User: The surface this antibody Fv covers is a lysine-rich patch of helices, loops and short stretches of strand on a PH domain-containing protein from Flavobacterium.

Target: MNYSENHIFTYIVEFRGGTYCTQVHAENVEASISKWLDNIKKEKNEIMFLGDKTIHALECQINSPIYPPTQLDRLKNIWFLSLNSKSGSFSINIVKTSNS

Starting antibody: VH: QVQLVQSGAEVKKPGASVKVSCKASGYTFTDLNINWMRQAPGQGLEWMGWINAYGGLTTYADKFQGRVTFTLDTSISTAYMELSRLRSDDTAVYYCAREQFIEDLKYDAIDIWGQGTLVTVSS VL: DVVMTQSPLSLPVTLGQPASISCRSSQSLLSENGKNGLHWYLQKPGQSPQLLIYLASIRASGVPDRFSGSGSGTDFTLKISRVEAEDVGVYYCMQDYEEPYTFGQGTKLEIK

Modelled complex:
Amino acid sequence: MNYSENHIFTYIVEFRGGTYCTQVHAENVEASISKWLDNIKKEKNEIMFLGDKTIHALECQINSPIYPPTQLDRLKNIWFLSLNSKSGSFSINIVKTSNS
Amino acid sequence: QVQLVQSGAEVKKPGASVKVSCKASGYTFTDLNINWMRQAPGQGLEWMGWINAYGGLTTYADKFQGRVTFTLDTSISTAYMELSRLRSDDTAVYYCAREQFIEDLKYDAIDIWGQGTLVTVSS
Amino acid sequence: DVVMTQSPLSLPVTLGQPASISCRSSQSLLSENGKNGLHWYLQKPGQSPQLLIYLASIRASGVPDRFSGSGSGTDFTLKISRVEAEDVGVYYCMQDYEEPYTFGQGTKLEIK
């Protein structure tokens, strides 16, 4: 019987002057990005200007040749990712948090 | 009332540049994108690109890449389109238009157009 | 690029009669969320374009209910139930499903 290990990744997202936080479960930081986008697609009504075209732009960038999040200099378990859309840029900090 | 008012008609020689202004009123300028289109005499409409009025991100149609620049002056709610190295086939009416975001539908679409600016390129 | 094809390109109509304009796209404009990125504009003589129908079927504010839009995917139709003199102009379909945004060639509606 095989059990896959999931980690918690905390997403701290800045978009149009607002800060939006959520958590996702994934095997690694690269896999966590699509999980984050899935959450955003379910909850887009809570974020102003996050519409269908913005979601599509995020999907296209995530599904392009994979570009991994950049680990922050001198820090562990924290990464940065920037994505663009018609409605503005997404500045994304990703933190691997402990299970408990 | 929502309004986009463009600068007046211009006559240019081949090789010159033109800069068209688009002043917005009646809404929060930084909320919504500005698109630019053109229409050659007797012809259809052609999309040139958009600028995000919040952060200044731009997209240009490939045909205009390298010759067109969109800019903003948010202090006066104005967008600009500059087209360089003009040719006779750049003779057209140039339009700015805003996108309206319909929150209930989560979709933004071009709704209000400026009055147009005729740019004539002739030797 | 998505190619938008309108028919007819010229549409002479008798006052009070219906009119129908077809728009076809080279690829589906239907998103996962069930919305078609297809819009209709009217350019009256000497004027800038004005929005009539967005998302294939929704009338813009102030547009008379004699205008209706229908279709999904690749085939779309604009209908005018009873043509009035003020309806004269060129009708364009436009897609914003994918960049670059593209317009149909236009349909010139004239009163016979």

How should I read the comparisons?

Reply: Every structure and change in binding described here is a computational prediction rather than an observation. Numbering runs sequentially along each chain. Antibody residues are marked heavy or light, and unmarked residues belong to the target. Each variant is built on and compared with the running best, initially the starting antibody.

User: What do heavy Asp31Tyr and heavy Asp108Trp do together?

Reply: Heavy Asp31, in CDR-H1, forms a salt bridge with Arg16 and touches Phe49; heavy Asp108, in CDR-H3, engages Lys53 and pairs with Lys86. The variant is predicted to be neutral and is not kept. The tyrosine's backbone hydrogen-bonds to Arg16, while the tryptophan lies against Phe49, Lys86 and Ser87, perhaps offsetting the lost charge pairs.

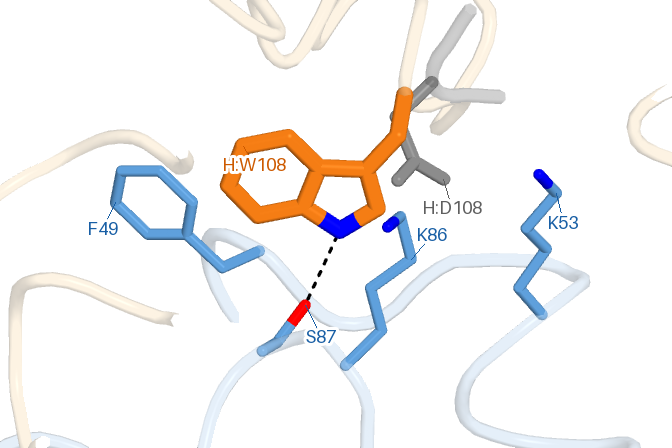
Heavy Asp108Trp, with the old side chain gray, the new one orange, and target Phe49, Lys53, Lys86 and Ser87 blue. In every panel, a dashed line is a polar contact in that particular model; only those that persist from model to model count as bonds in the text.

User: And heavy Asn52Pro with heavy Leu57Ile?

Reply: In CDR-H2, heavy Asn52 hydrogen-bonds to the backbone of Lys86 and Ser87, and heavy Leu57 rests against Asn84 and Gly88. The pair is strongly disfavored by the calculation. No reliable bound arrangement emerges to explain why, though proline cannot donate hydrogen bonds as asparagine does.

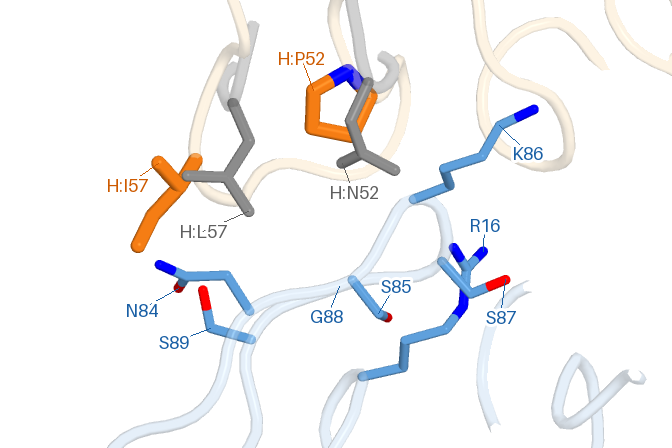
Heavy Asn52Pro and heavy Leu57Ile beside Arg16 and Asn84 through Ser89.

User: What about heavy Gly55Glu?

Reply: This CDR-H2 glycine has no lasting contact with the target. The substitution is predicted to be beneficial and enters the running best. Glutamate reaches Gly88 and Ser89, hydrogen-bonding to the serine's backbone and side chain, which probably anchors the loop to that strand.

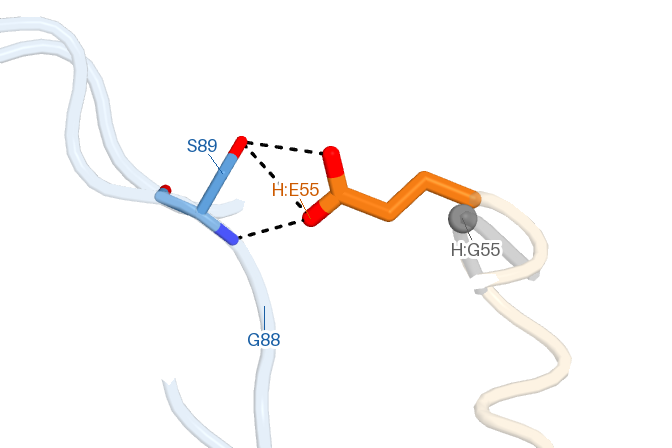
Heavy Gly55Glu beside Gly88 and Ser89.

User: How do heavy Asp31Gln and heavy Lys106Thr fare?

Reply: Heavy Asp31 engages Arg16 and Phe49. Heavy Lys106, in CDR-H3, lies along Lys44 and Asn45 and hydrogen-bonds to the backbone of Lys44, Ile47 and Asp52. This variant scores below the running best. The replacements retain only their backbone bonds, to Arg16 and Asp52 respectively, so lost side-chain contacts at either position may contribute.

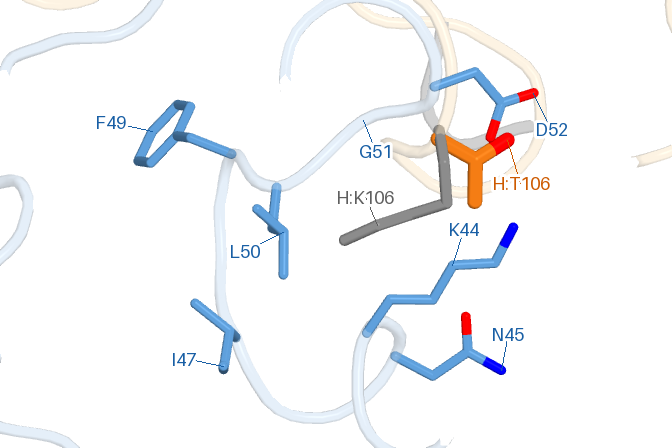
Heavy Lys106Thr near Lys44, Asn45, Ile47 and Asp52.

User: What happens with heavy Tyr54Leu?

Reply: The CDR-H2 tyrosine leans on Arg16 and hydrogen-bonds to the backbone of Arg16 and Gly17. Leucine is predicted to be tolerated, leaving the running best unchanged. It still touches Arg16, and the result suggests that those hydrogen bonds are dispensable.

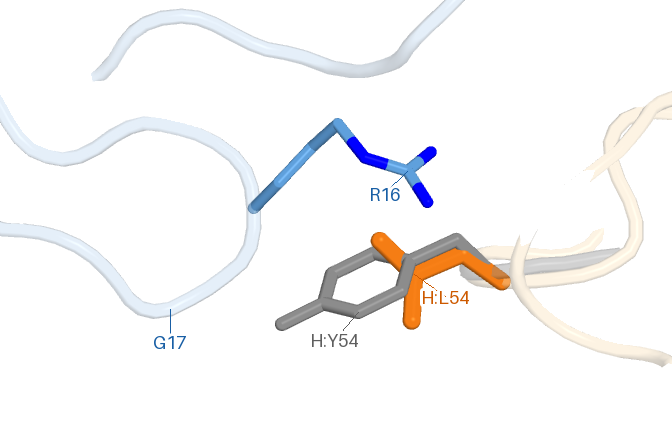
Heavy Tyr54Leu beside Arg16 and Gly17.

User: And heavy Asn52Val?

Reply: This removes the amide that holds the backbone of Lys86 and Ser87. It is predicted to destabilize the complex greatly. Valine touches Lys86, but its side chain cannot hydrogen-bond, the likely problem. Heavy Asp31 also loses its salt bridge to Arg16.

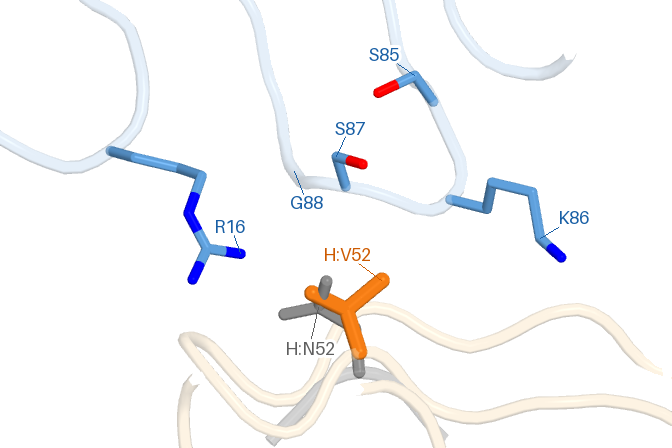
Heavy Asn52Val near Arg16, Lys86 and Ser87.

User: What of heavy Tyr54Asp with light Tyr101Gln?

Reply: Heavy Tyr54 contacts Arg16 and Gly17, while light Tyr101, in CDR-L3, hydrogen-bonds to Lys86. Together the substitutions score far below the running best. Aspartate still touches Arg16 and glutamine still bonds to Lys86, but heavy Asp31 loses its salt bridge. The region around Arg16 may be disturbed, though neither substitution can be blamed alone.

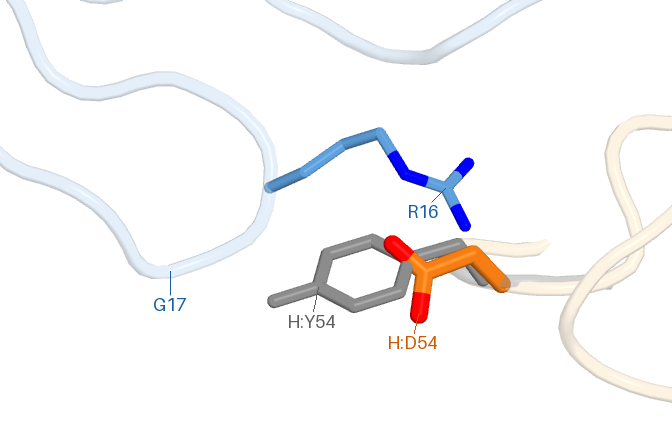
Heavy Tyr54Asp beside Arg16 and Gly17.

User: How about heavy Asn33Trp with heavy Leu57Gln?

Reply: Heavy Asn33, in CDR-H1, hydrogen-bonds to the Lys86 backbone, and heavy Leu57 touches Gly88. The variant scores about level with the running best and is set aside. Tryptophan preserves the bond and lies against Lys86 and Ser87, suggesting room for bulk here, while glutamine only grazes Asn84 and Ser85.

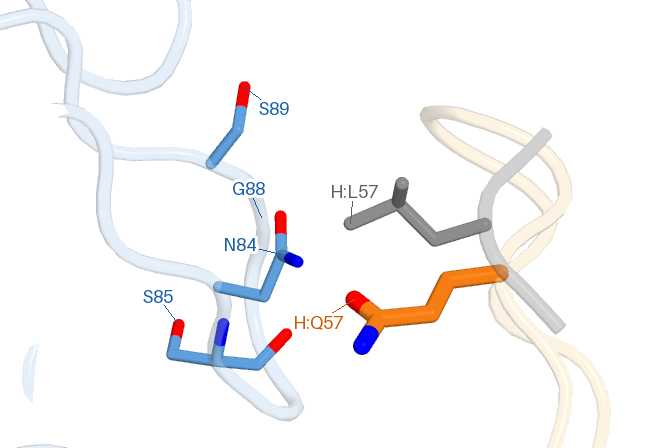
Heavy Leu57Gln near Asn84, Ser85, Gly88 and Ser89.

User: And heavy Leu57Arg alone?

Reply: Again the leucine starts against Gly88. The change is predicted to be neutral and is not carried forward. Arginine hydrogen-bonds to Asn84 instead, apparently an even trade.

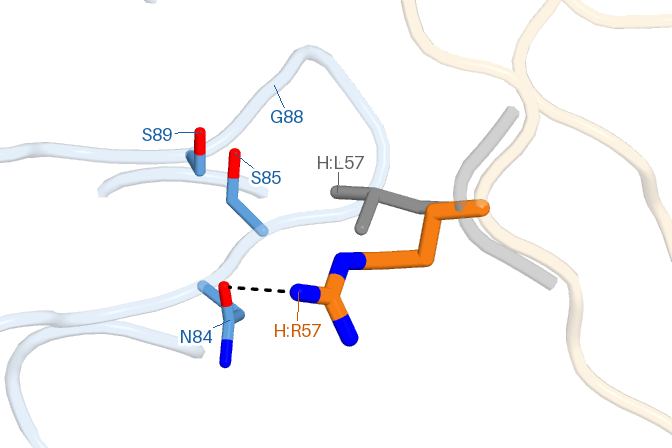
Heavy Leu57Arg near Asn84, Ser85, Gly88 and Ser89.

User: What does heavy Asn52Trp do?

Reply: It replaces the asparagine bonded to the Lys86 and Ser87 backbone, and is predicted to be severely damaging. Tryptophan presses against Arg16, Ser87 and Gly88, while heavy Asp31 and heavy Tyr54 lose interactions with Arg16. The large ring probably displaces its neighbors as well as sacrificing the hydrogen bonds.

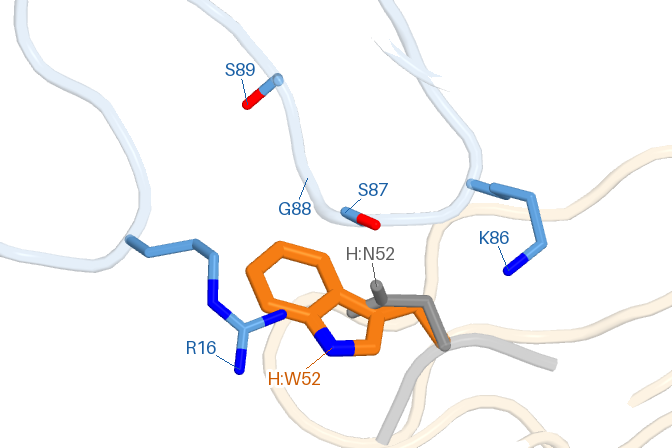
Heavy Asn52Trp near Arg16 and Lys86 through Ser89.

User: What about heavy Ala109Val with light Asn33Phe?

Reply: Heavy Ala109, in CDR-H3, makes no persistent target contact; light Asn33, in CDR-L1, hydrogen-bonds to Asp52. The pair is favored by the calculation, and both join the running best. Phenylalanine settles against Lys44, Asp52 and Ile55, and light Glu32 gains a salt bridge to Lys41. Covering nonpolar parts of this helical surface plausibly helps, although the valine, also without steady contact, could contribute by shaping its loop.

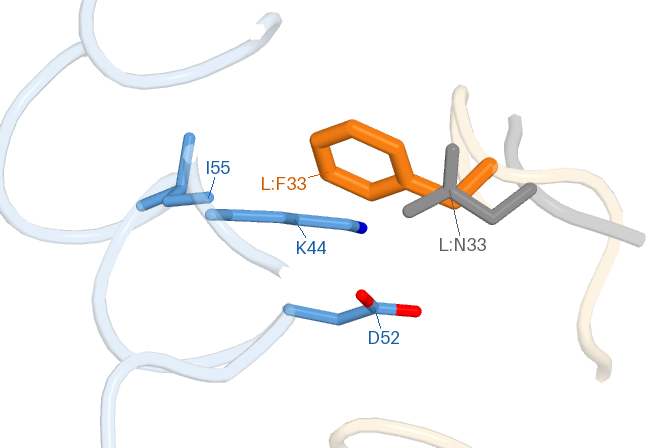
Light Asn33Phe beside Lys44, Asp52 and Ile55.

User: And heavy Asp108Lys?

Reply: The aspartate now forms salt bridges with Lys53 and Lys86. Reversing its charge is strongly disfavored by the calculation. The model cannot place this antibody with confidence, but repulsion from those lysines is a reasonable inference, since uncharged tryptophan is tolerated here in an earlier pair.

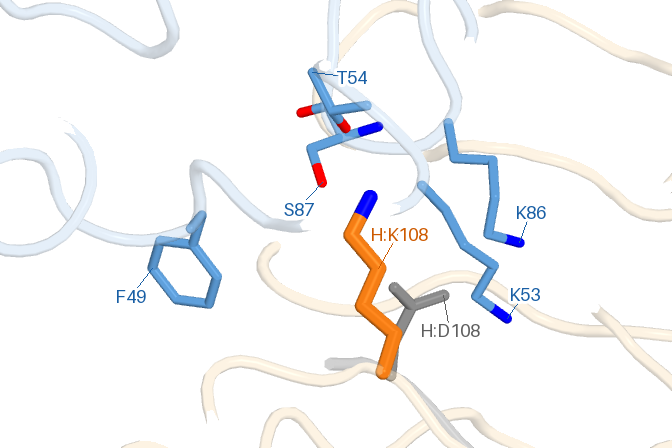
Heavy Asp108Lys, overlaid on the earlier design's pose, near Phe49, Lys53 and Lys86.

User: How do heavy Glu55Asp and heavy Phe101Gly compare?

Reply: Heavy Glu55 holds Gly88 and Ser89, and heavy Phe101, in CDR-H3, covers Phe49, Leu50 and Gly51. The combination is predicted to be deleterious. Aspartate keeps only the bond to the Ser89 backbone, and glycine makes no stable contact. Shorter reach, lost aromatic packing or both could be responsible.

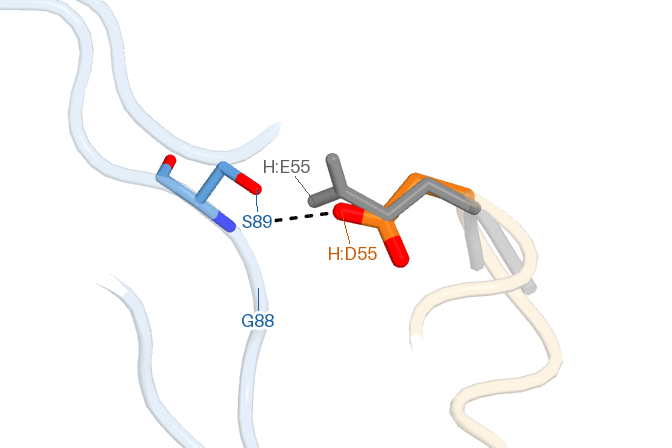
Heavy Glu55Asp beside Gly88 and Ser89.

User: What happens with heavy Asp31Asn and heavy Lys106Gly?

Reply: Heavy Asp31 now touches Phe49 and bonds to Arg16 through its backbone; heavy Lys106 contacts Lys44, Asn45, Ile47 and Asp52. The pair is predicted to be tolerated but is not adopted. Asparagine preserves the aspartate's contacts, while glycine keeps just the backbone bond to Asp52. The lysine side chain thus seems dispensable here, so its loss alone may not explain the earlier glutamine and threonine result.

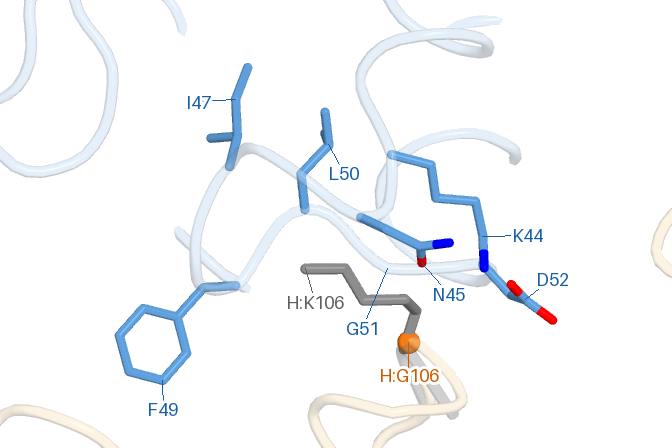
Heavy Lys106Gly near Lys44, Asn45, Ile47 and Asp52.

User: And heavy Phe101Tyr with light Phe33Tyr?

Reply: The heavy-chain ring covers Phe49 through Gly51, and the light-chain ring meets Lys44, Asp52 and Ile55. Adding the hydroxyls is predicted to be neutral, so both phenylalanines stay. The tyrosines lose touch with Leu50 and Lys44 respectively, but apparently preserve enough packing.

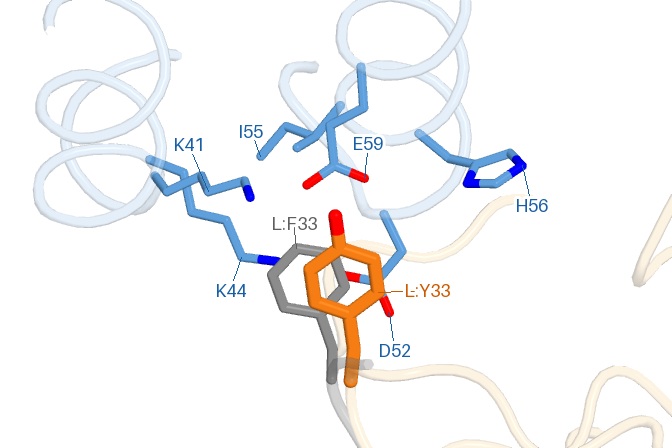
Light Phe33Tyr near Lys44, Asp52 and Ile55.

User: What about heavy Leu32Ala with light Ser31Asn?

Reply: Heavy Leu32, in CDR-H1, merely brushes Phe49, as light Ser31, in CDR-L1, does Asp52. This variant scores above the running best and replaces it. Asparagine hydrogen-bonds to Asp52, alanine has no steady contact, and light Tyr101 gains a bond to Lys53. The longer amide may reach Asp52 more easily, though trimming the leucine could also let nearby loops settle.

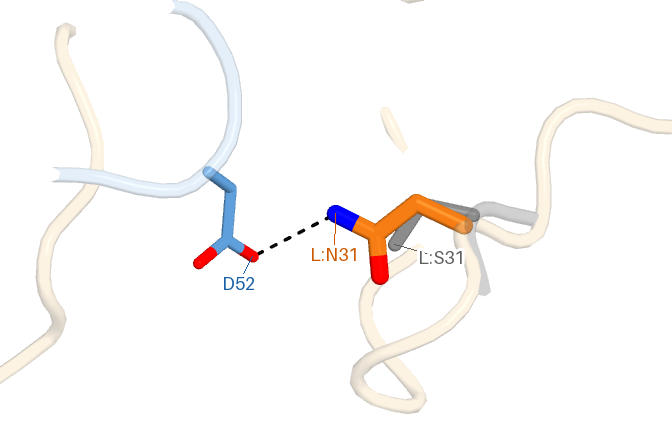
Light Ser31Asn beside Asp52.

User: Which design is best overall?

Reply: The one carrying heavy Leu32Ala, Gly55Glu and Ala109Val with light Ser31Asn and Asn33Phe. It scores far above the start, and its interface is predicted with confidence.

Final antibody: VH: QVQLVQSGAEVKKPGASVKVSCKASGYTFTDANINWMRQAPGQGLEWMGWINAYEGLTTYADKFQGRVTFTLDTSISTAYMELSRLRSDDTAVYYCAREQFIEDLKYDVIDIWGQGTLVTVSS VL: DVVMTQSPLSLPVTLGQPASISCRSSQSLLNEFGKNGLHWYLQKPGQSPQLLIYLASIRASGVPDRFSGSGSGTDFTLKISRVEAEDVGVYYCMQDYEEPYTFGQGTKLEIK

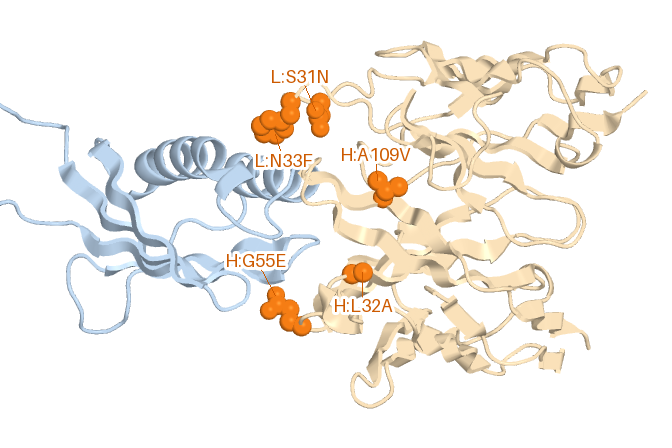
The whole final complex, with the target pale blue, the antibody pale orange and side chains that differ from the start as orange spheres.

User: So what does this target want from a binder?

Reply: The predictions favor hydrogen bonding along Lys86 through Ser89, from asparagine at heavy 52 and glutamate at heavy 55. They also favor an acidic setting for Lys53 and Lys86, supplied by heavy Glu99, heavy Asp108 and light Asp96. Aromatic rings suit heavy 101, over Phe49, and light 33, over Ile55, while asparagine at light 31 suits Asp52, although these preferences rest on paired substitutions.

Heavy 57 accepts varied side chains, and heavy 54 accepts leucine. The predictions argue most clearly against hydrophobic replacements for heavy Asn52 and a positive charge at heavy 108. They also disfavor shortening heavy 55 while removing the ring at heavy 101, combining aspartate at heavy 54 with glutamine at light 101, and pairing glutamine at heavy 31 with threonine at heavy 106.